Client: The target is a phosphoglycerate mutase family protein from Holdemania, possibly just one domain of it, with this sequence: MKIFFVRHGHPDYTEPKALGYPGFGNDLAPLDALGRSQAEQTARDPRLKQGQLIVASPFTRALQTAAVLSRRLDLELRVEVGLHEWLPDLTYLYTDVETVERARAEFDAMNGVAGPERKQRWETWEQMRTRAERALARYAGYDCLIVVCHGLLMQAFGAEKTISNGGIFEAEWSPACRD

The starting minibinder is: GEEEEEELEELIAALEQALDDEDVEAAVEAFKALNKFLAKHGGFRFYFDVEDLQQLLEEFVKAKKSGDEERIEATRQAIRKLLRYILRKFRRSN

Predicted starting complex, target first:
Amino acid sequence: MKIFFVRHGHPDYTEPKALGYPGFGNDLAPLDALGRSQAEQTARDPRLKQGQLIVASPFTRALQTAAVLSRRLDLELRVEVGLHEWLPDLTYLYTDVETVERARAEFDAMNGVAGPERKQRWETWEQMRTRAERALARYAGYDCLIVVCHGLLMQAFGAEKTISNGGIFEAEWSPACRD
Amino acid sequence: GEEEEEELEELIAALEQALDDEDVEAAVEAFKALNKFLAKHGGFRFYFDVEDLQQLLEEFVKAKKSGDEERIEATRQAIRKLLRYILRKFRRSN
């Protein structure tokens, strides 16, 4: 099947911080004015006319971007938990940006592959791709999907690191035959 | 220290002024100086912030080139918020 991966629009991380939640709140962050504008521009991209369904990450920044696309393209929107961004800690028990930054530094140093020197609980490339492919396999009956998600998740499918907010990465994908 | 903090404040002010003037060349140079400072004094702690700032500056250049006044302002506001966050984060570490 063809997949148009869309990176979410620019988020405003200041609102969740102002609420003072004890957990890491950035996944609640809505789009800012730029991010809303990016989503509208992406919705006008003629490549997306091929899309039959929108499937989105549950994180607010991606889901809000997908809602703009759904409205503009008149396409059904589905949400798949397995399309969330890379996790700096697989327990999801982290509270601050410093923890995320430290995890990313180790992830990059180890090329996202688990090994005996790993000190933190970050998600590997393999783990990220596996959950995302499992989510996408539910839609194998479609010819073309629009998938609204995140920078590192898209890279697990071959996207360039330079894809900007609202950017589109076109890929061919088929569910693997596994036991 | 206070000397590094004052240098960061000056670098941020230079970028903000270039954005207000809509001077793309000055903004690019101010960004380069800021990035070099953060790489030298901040290590991995500013990796995401610098990546975001670079993409926002690219958006500003595109918006300026297209004459999209609404996007120019939205991008300027996003950059200002990020710069204030960078300064607060740097102050907490020093």

Where do they meet?

Consultant: The binder's third helix runs past target Arg7 and His10 and the helix carrying Val100, Glu101, Arg104 and Ala105. Its fourth helix meets target Asp12, Glu101 and the stretch from Ala33 to Gln41. Every structure and effect I describe comes from a computed prediction of the interface, not from measurement.

Client: What do D49F and L56F do?

Consultant: This mutant ranks far worse than the parent sequence. Binder Asp49 sits near the like charge of target Glu101, and Leu56 rests against target His10. With two phenylalanines, the binder cannot be placed reliably. Their bulk may outweigh any relief from repulsion.

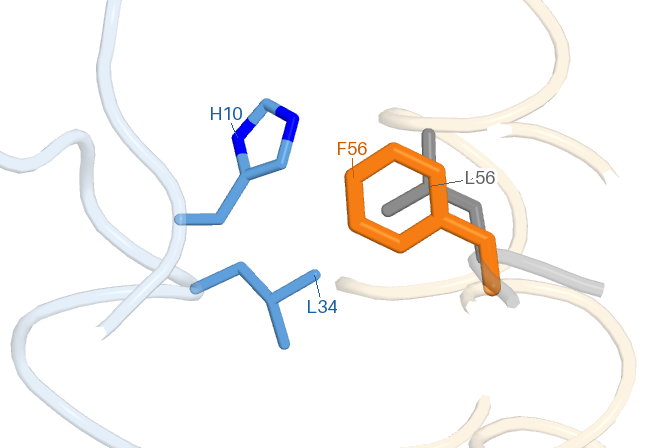
L56F near target His10 and Leu34, with the old side chain gray, the new one orange and target residues blue. The close-ups each come from a single predicted structure, whose polar contacts are dashed; the text goes by what most predictions agree on, which may be fewer bonds.

Client: And Y47K with E59M?

Consultant: They are predicted to impair binding severely. Binder Tyr47 only grazes target Arg104 and Asp108, as Glu59 does Leu34 and Gln38. The mutant's placement is uncertain, and such light contacts do little to explain why.

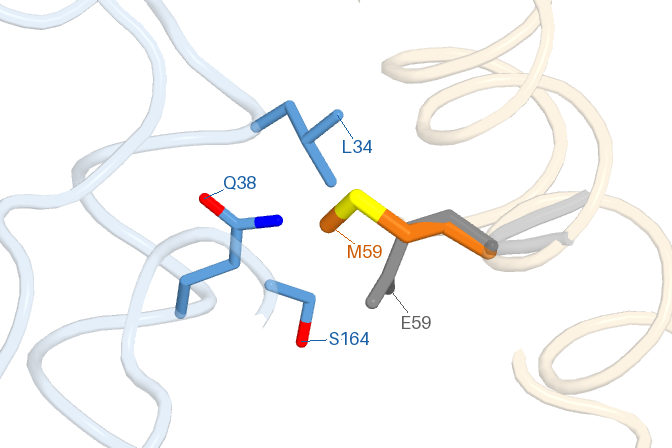
E59M, overlaid on the parent's pose, near target Leu34, Gln38 and Ser164.

Client: How about F48D and E59K?

Consultant: That pair underperforms badly in silico. Binder Phe48 lies against target Val100, Glu101 and Arg104, and no dependable arrangement emerges for the mutant. Aspartate would remove nonpolar surface and put a negative charge near Glu101, though the charge reversal at 59 may also contribute.

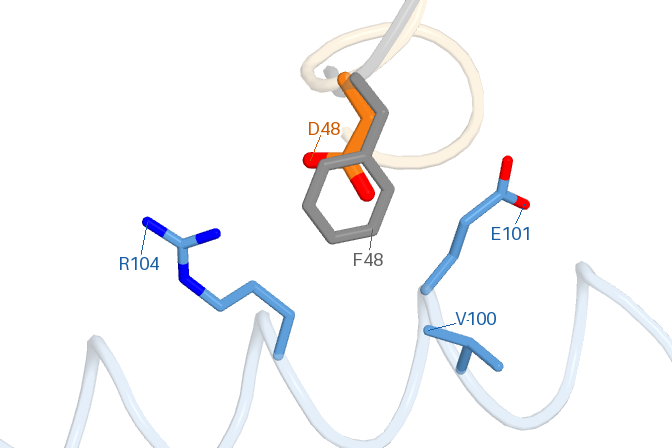
F48D, overlaid on the parent's pose, near target Val100, Glu101 and Arg104.

Client: What about F48P with K81M?

Consultant: It is a much poorer predicted binder, with no clear docking position. Proline removes the Phe48 ring and may distort the third helix. Methionine cannot form the salt bridge that binder Lys81 makes with target Asp12.

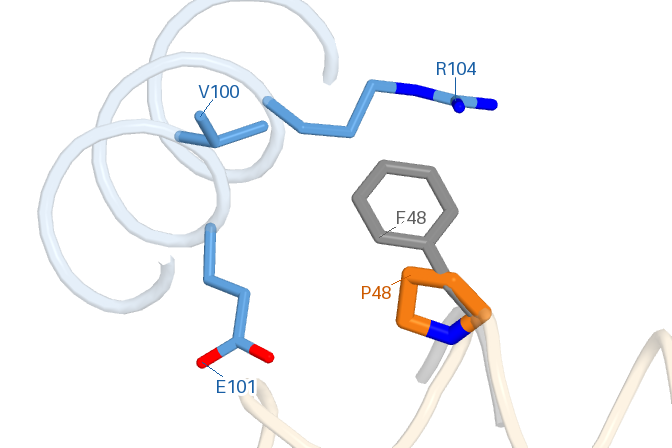
F48P near target Val100, Glu101 and Arg104.

Client: How do Q55M and T75S fare?

Consultant: Together they are predicted to diminish binding sharply. Binder Gln55 hydrogen-bonds to target Arg7, and Thr75 leans on target Leu34. Methionine lacks the amide and serine lacks the methyl group, so either loss could explain why the mutant has no settled position.

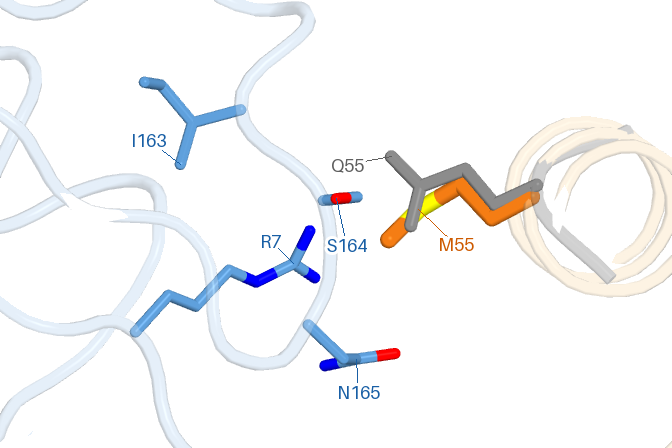
Q55M, overlaid on the parent's pose, near target Arg7, Ile163, Ser164 and Asn165.

Client: And F48R with L56N?

Consultant: The mutant ranks far worse, and its placement is unreliable. Two hydrophobic binder residues turn polar, probably weakening the packing around target Val100 and His10. The new arginine might also repel target Arg104.

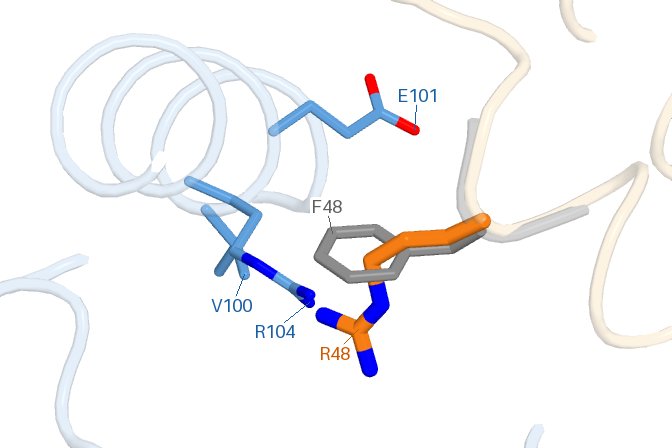
F48R, overlaid on the parent's pose, near target Val100, Glu101 and Arg104.

Client: What happens with R45K and E59A?

Consultant: The mutant underperforms by a wide margin in silico. Binder position 45 still brushes target Glu101, and now Glu98, while 59 still skims Leu34 and Gln38. Binder Gln55 even gains contact with target Ser164 and a hydrogen bond to the Asn165 backbone. These contacts do not explain the drop.

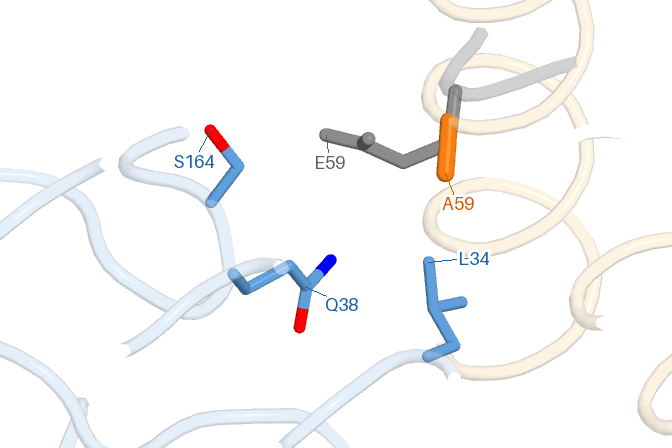
E59A near target Leu34, Gln38 and Ser164.

Client: What about K81R and Y85F?

Consultant: They are predicted to improve binding, and this mutant becomes the parent sequence. Where binder Lys81 pairs only with target Asp12, Arg81 lies against both Asp12 and Asp32 and forms salt bridges with each, as its broad guanidinium group allows. Binder Tyr85 hardly reaches target Lys17 and Val97, whereas Phe85 nestles against Tyr13, Thr14 and Lys17, perhaps because it has no hydroxyl to accommodate. Either change, or both, could supply the gain.

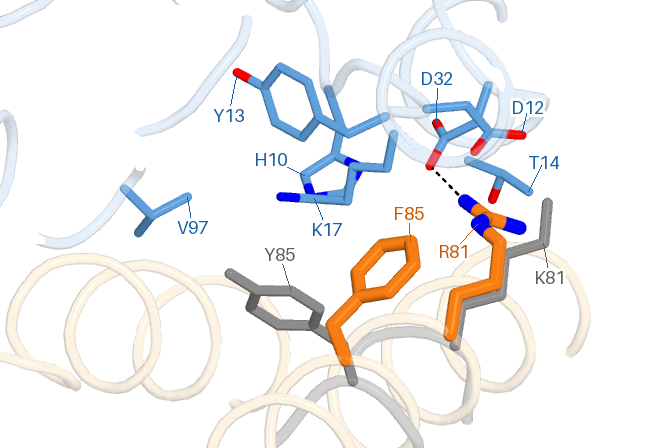
K81R and Y85F among target His10, Asp12, Tyr13, Thr14, Lys17, Asp32 and Val97.

Client: How do A78E and F85N compare with that parent?

Consultant: They make a far poorer predicted binder, with no trustworthy placement. Binder Ala78 sits at the edge of target His10 and Asp32, where glutamate could crowd the site and repel the aspartate. Asparagine at 85 gives up the ring that meets target Tyr13, Thr14 and Lys17.

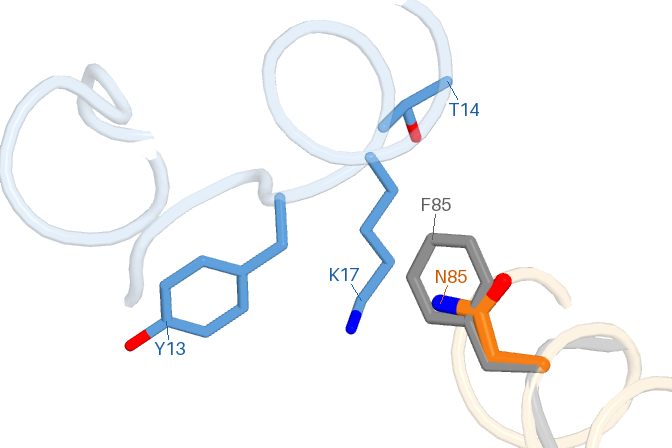
F85N, overlaid on the parent's pose, near target Tyr13, Thr14 and Lys17.

Client: And R71M with R81K?

Consultant: That mutant ranks far worse. Binder Arg71 touches target Leu34 and Ser37 and hydrogen-bonds to Ser37 and Gln41, but methionine keeps only the Leu34 contact. Lys81 bridges to target Asp12 alone. Binder Ala74 also loses target Ala33, and Phe85 loses Tyr13, suggesting that the fourth helix sits less snugly.

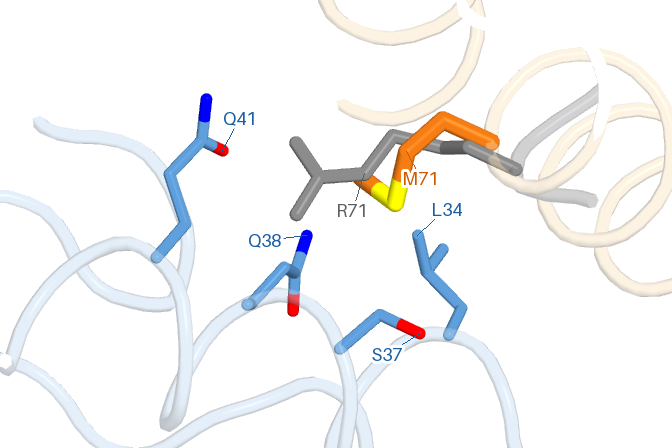
R71M near target Leu34, Ser37, Gln38 and Gln41.

Client: What do T75S and F85H do?

Consultant: They are predicted to impair binding greatly. Binder Ser75 scarcely reaches target Leu34, and Arg71 loses its packing there too. His85 retains target Lys17 but not Tyr13 or Thr14, so a smaller, more polar ring seems less suited to that patch.

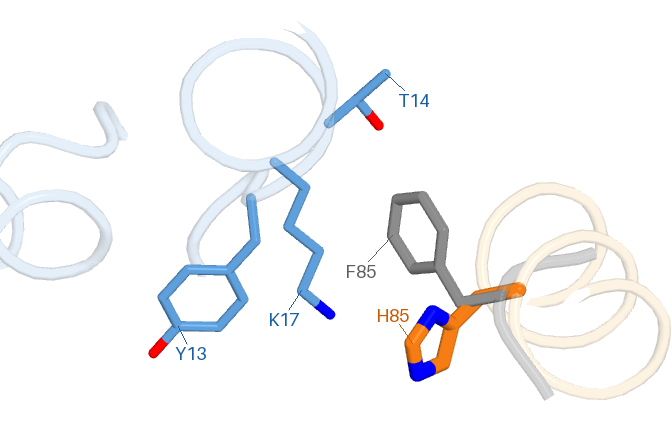
F85H near target Tyr13, Thr14 and Lys17.

Client: How about Y47I and A74L?

Consultant: This mutant outperforms the parent sequence in silico, and both changes carry forward. In the parent, binder Tyr47 rests on target Arg104, while Ile47 reaches Ala105 as well. Leu74 meets target Ala33 and Leu34, as alanine does, but offers more nonpolar surface. Although binder Thr75 eases off Leu34, the two aliphatic side chains may fit better overall. Their separate shares are unknown.

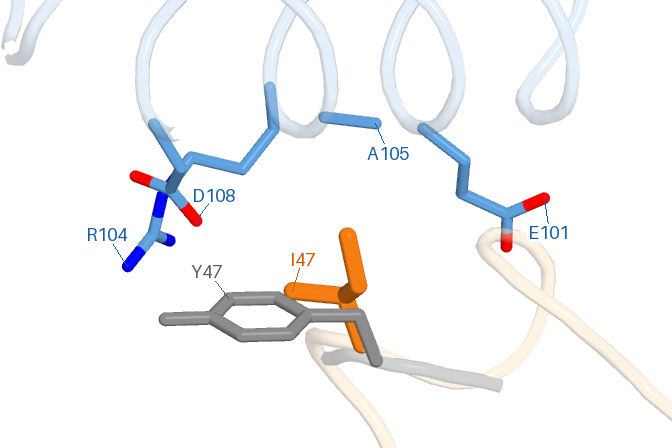
Y47I near target Glu101, Arg104, Ala105 and Asp108.

Client: And F48W with R81Y?

Consultant: They are predicted to diminish binding. Binder Trp48 keeps target Arg104 but trades Val100 and Glu101 for Trp86 and Leu152. Tyr81 makes no lasting contact with the target, so losing the salt bridges to Asp12 and Asp32 is a plausible cause, though tryptophan may share the blame.

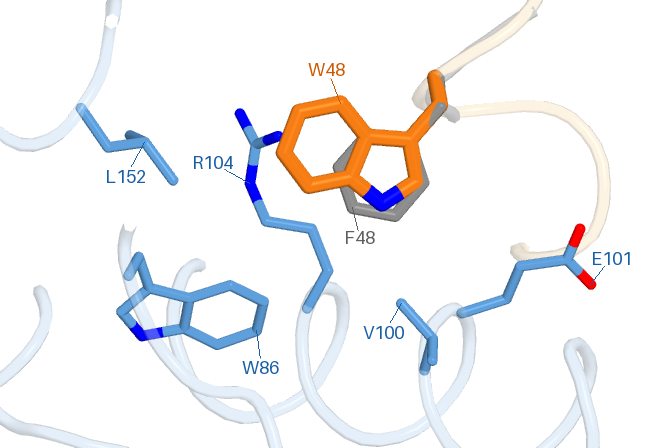
F48W near target Trp86, Val100, Glu101, Arg104 and Leu152.

Client: What about F48L and T75V?

Consultant: The mutant ranks about level, and the parent sequence stays. Binder Leu48 holds only target Arg104, giving up Val100 and Glu101, while Val75 sits against target Leu34, which threonine now just grazes. A loss and a gain may cancel, or both may matter little.

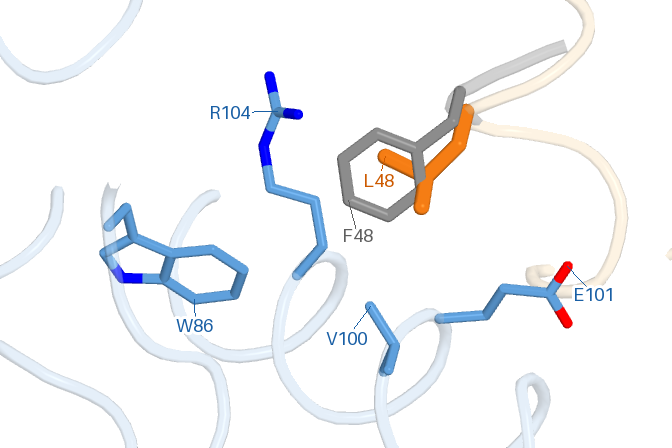
F48L near target Trp86, Val100, Glu101 and Arg104.

Client: How do I47Y and L56K fare?

Consultant: The mutant is a much poorer predicted binder and cannot be positioned with confidence. It gives up binder Ile47, which meets target Arg104 and Ala105, and puts a charge where Leu56 meets target His10. Earlier parents dock with Tyr47, so lysine is the likelier culprit.

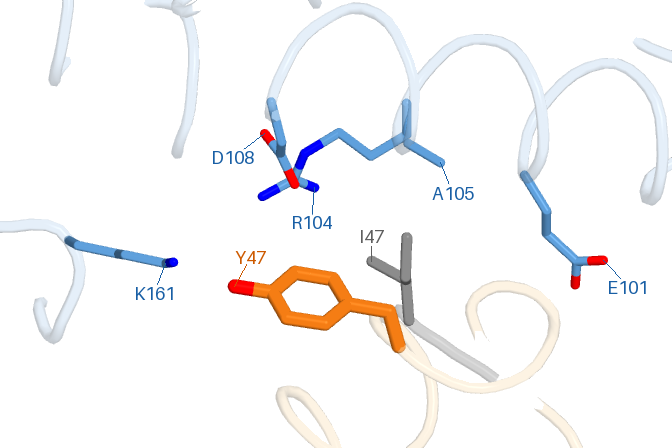
I47Y, overlaid on the parent's pose, near target Glu101, Arg104, Ala105, Asp108 and Lys161.

Client: Which design comes out on top?

Consultant: The one carrying Y47I, A74L, K81R and Y85F. It ranks far better than the start, and its interface is confidently predicted: GEEEEEELEELIAALEQALDDEDVEAAVEAFKALNKFLAKHGGFRFIFDVEDLQQLLEEFVKAKKSGDEERIELTRQAIRRLLRFILRKFRRSN

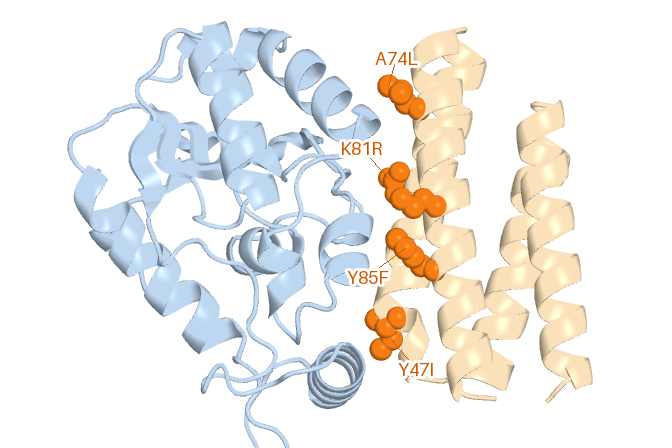
The final complex, with the target pale blue, the binder pale orange and the side chains that differ from the start as orange spheres.

Client: So what does this target want from a binder?

Consultant: The predictions favor hydrophobic packing supported by well-placed polar groups, though paired changes leave each residue's role an inference. On the binder's third helix, Phe44, Ile47 and Phe48 cover the target surface from Glu98 to Ala105, with leucine tolerated at 48 alongside Val75. Binder Leu56 packs against target His10, Asp52 and Gln55 hydrogen-bond to His10 and Arg7 respectively, and Glu51 pairs with Arg104.

On the fourth helix, they favor arginine at 71 for target Ser37 and Gln41, leucine at 74 for Ala33 and Leu34, arginine at 81 for Asp12 and Asp32, and phenylalanine at 85 for Tyr13, Thr14 and Lys17. Binder Lys89 adds a salt bridge to target Glu101.

They disfavor mutants with charge or proline at binder position 48, serine at 75, polar residues at 85, or an uncharged residue at 81. Every mutant replacing binder Leu56 or Glu59 also ranks far worse, even though Glu59 has little contact with the target.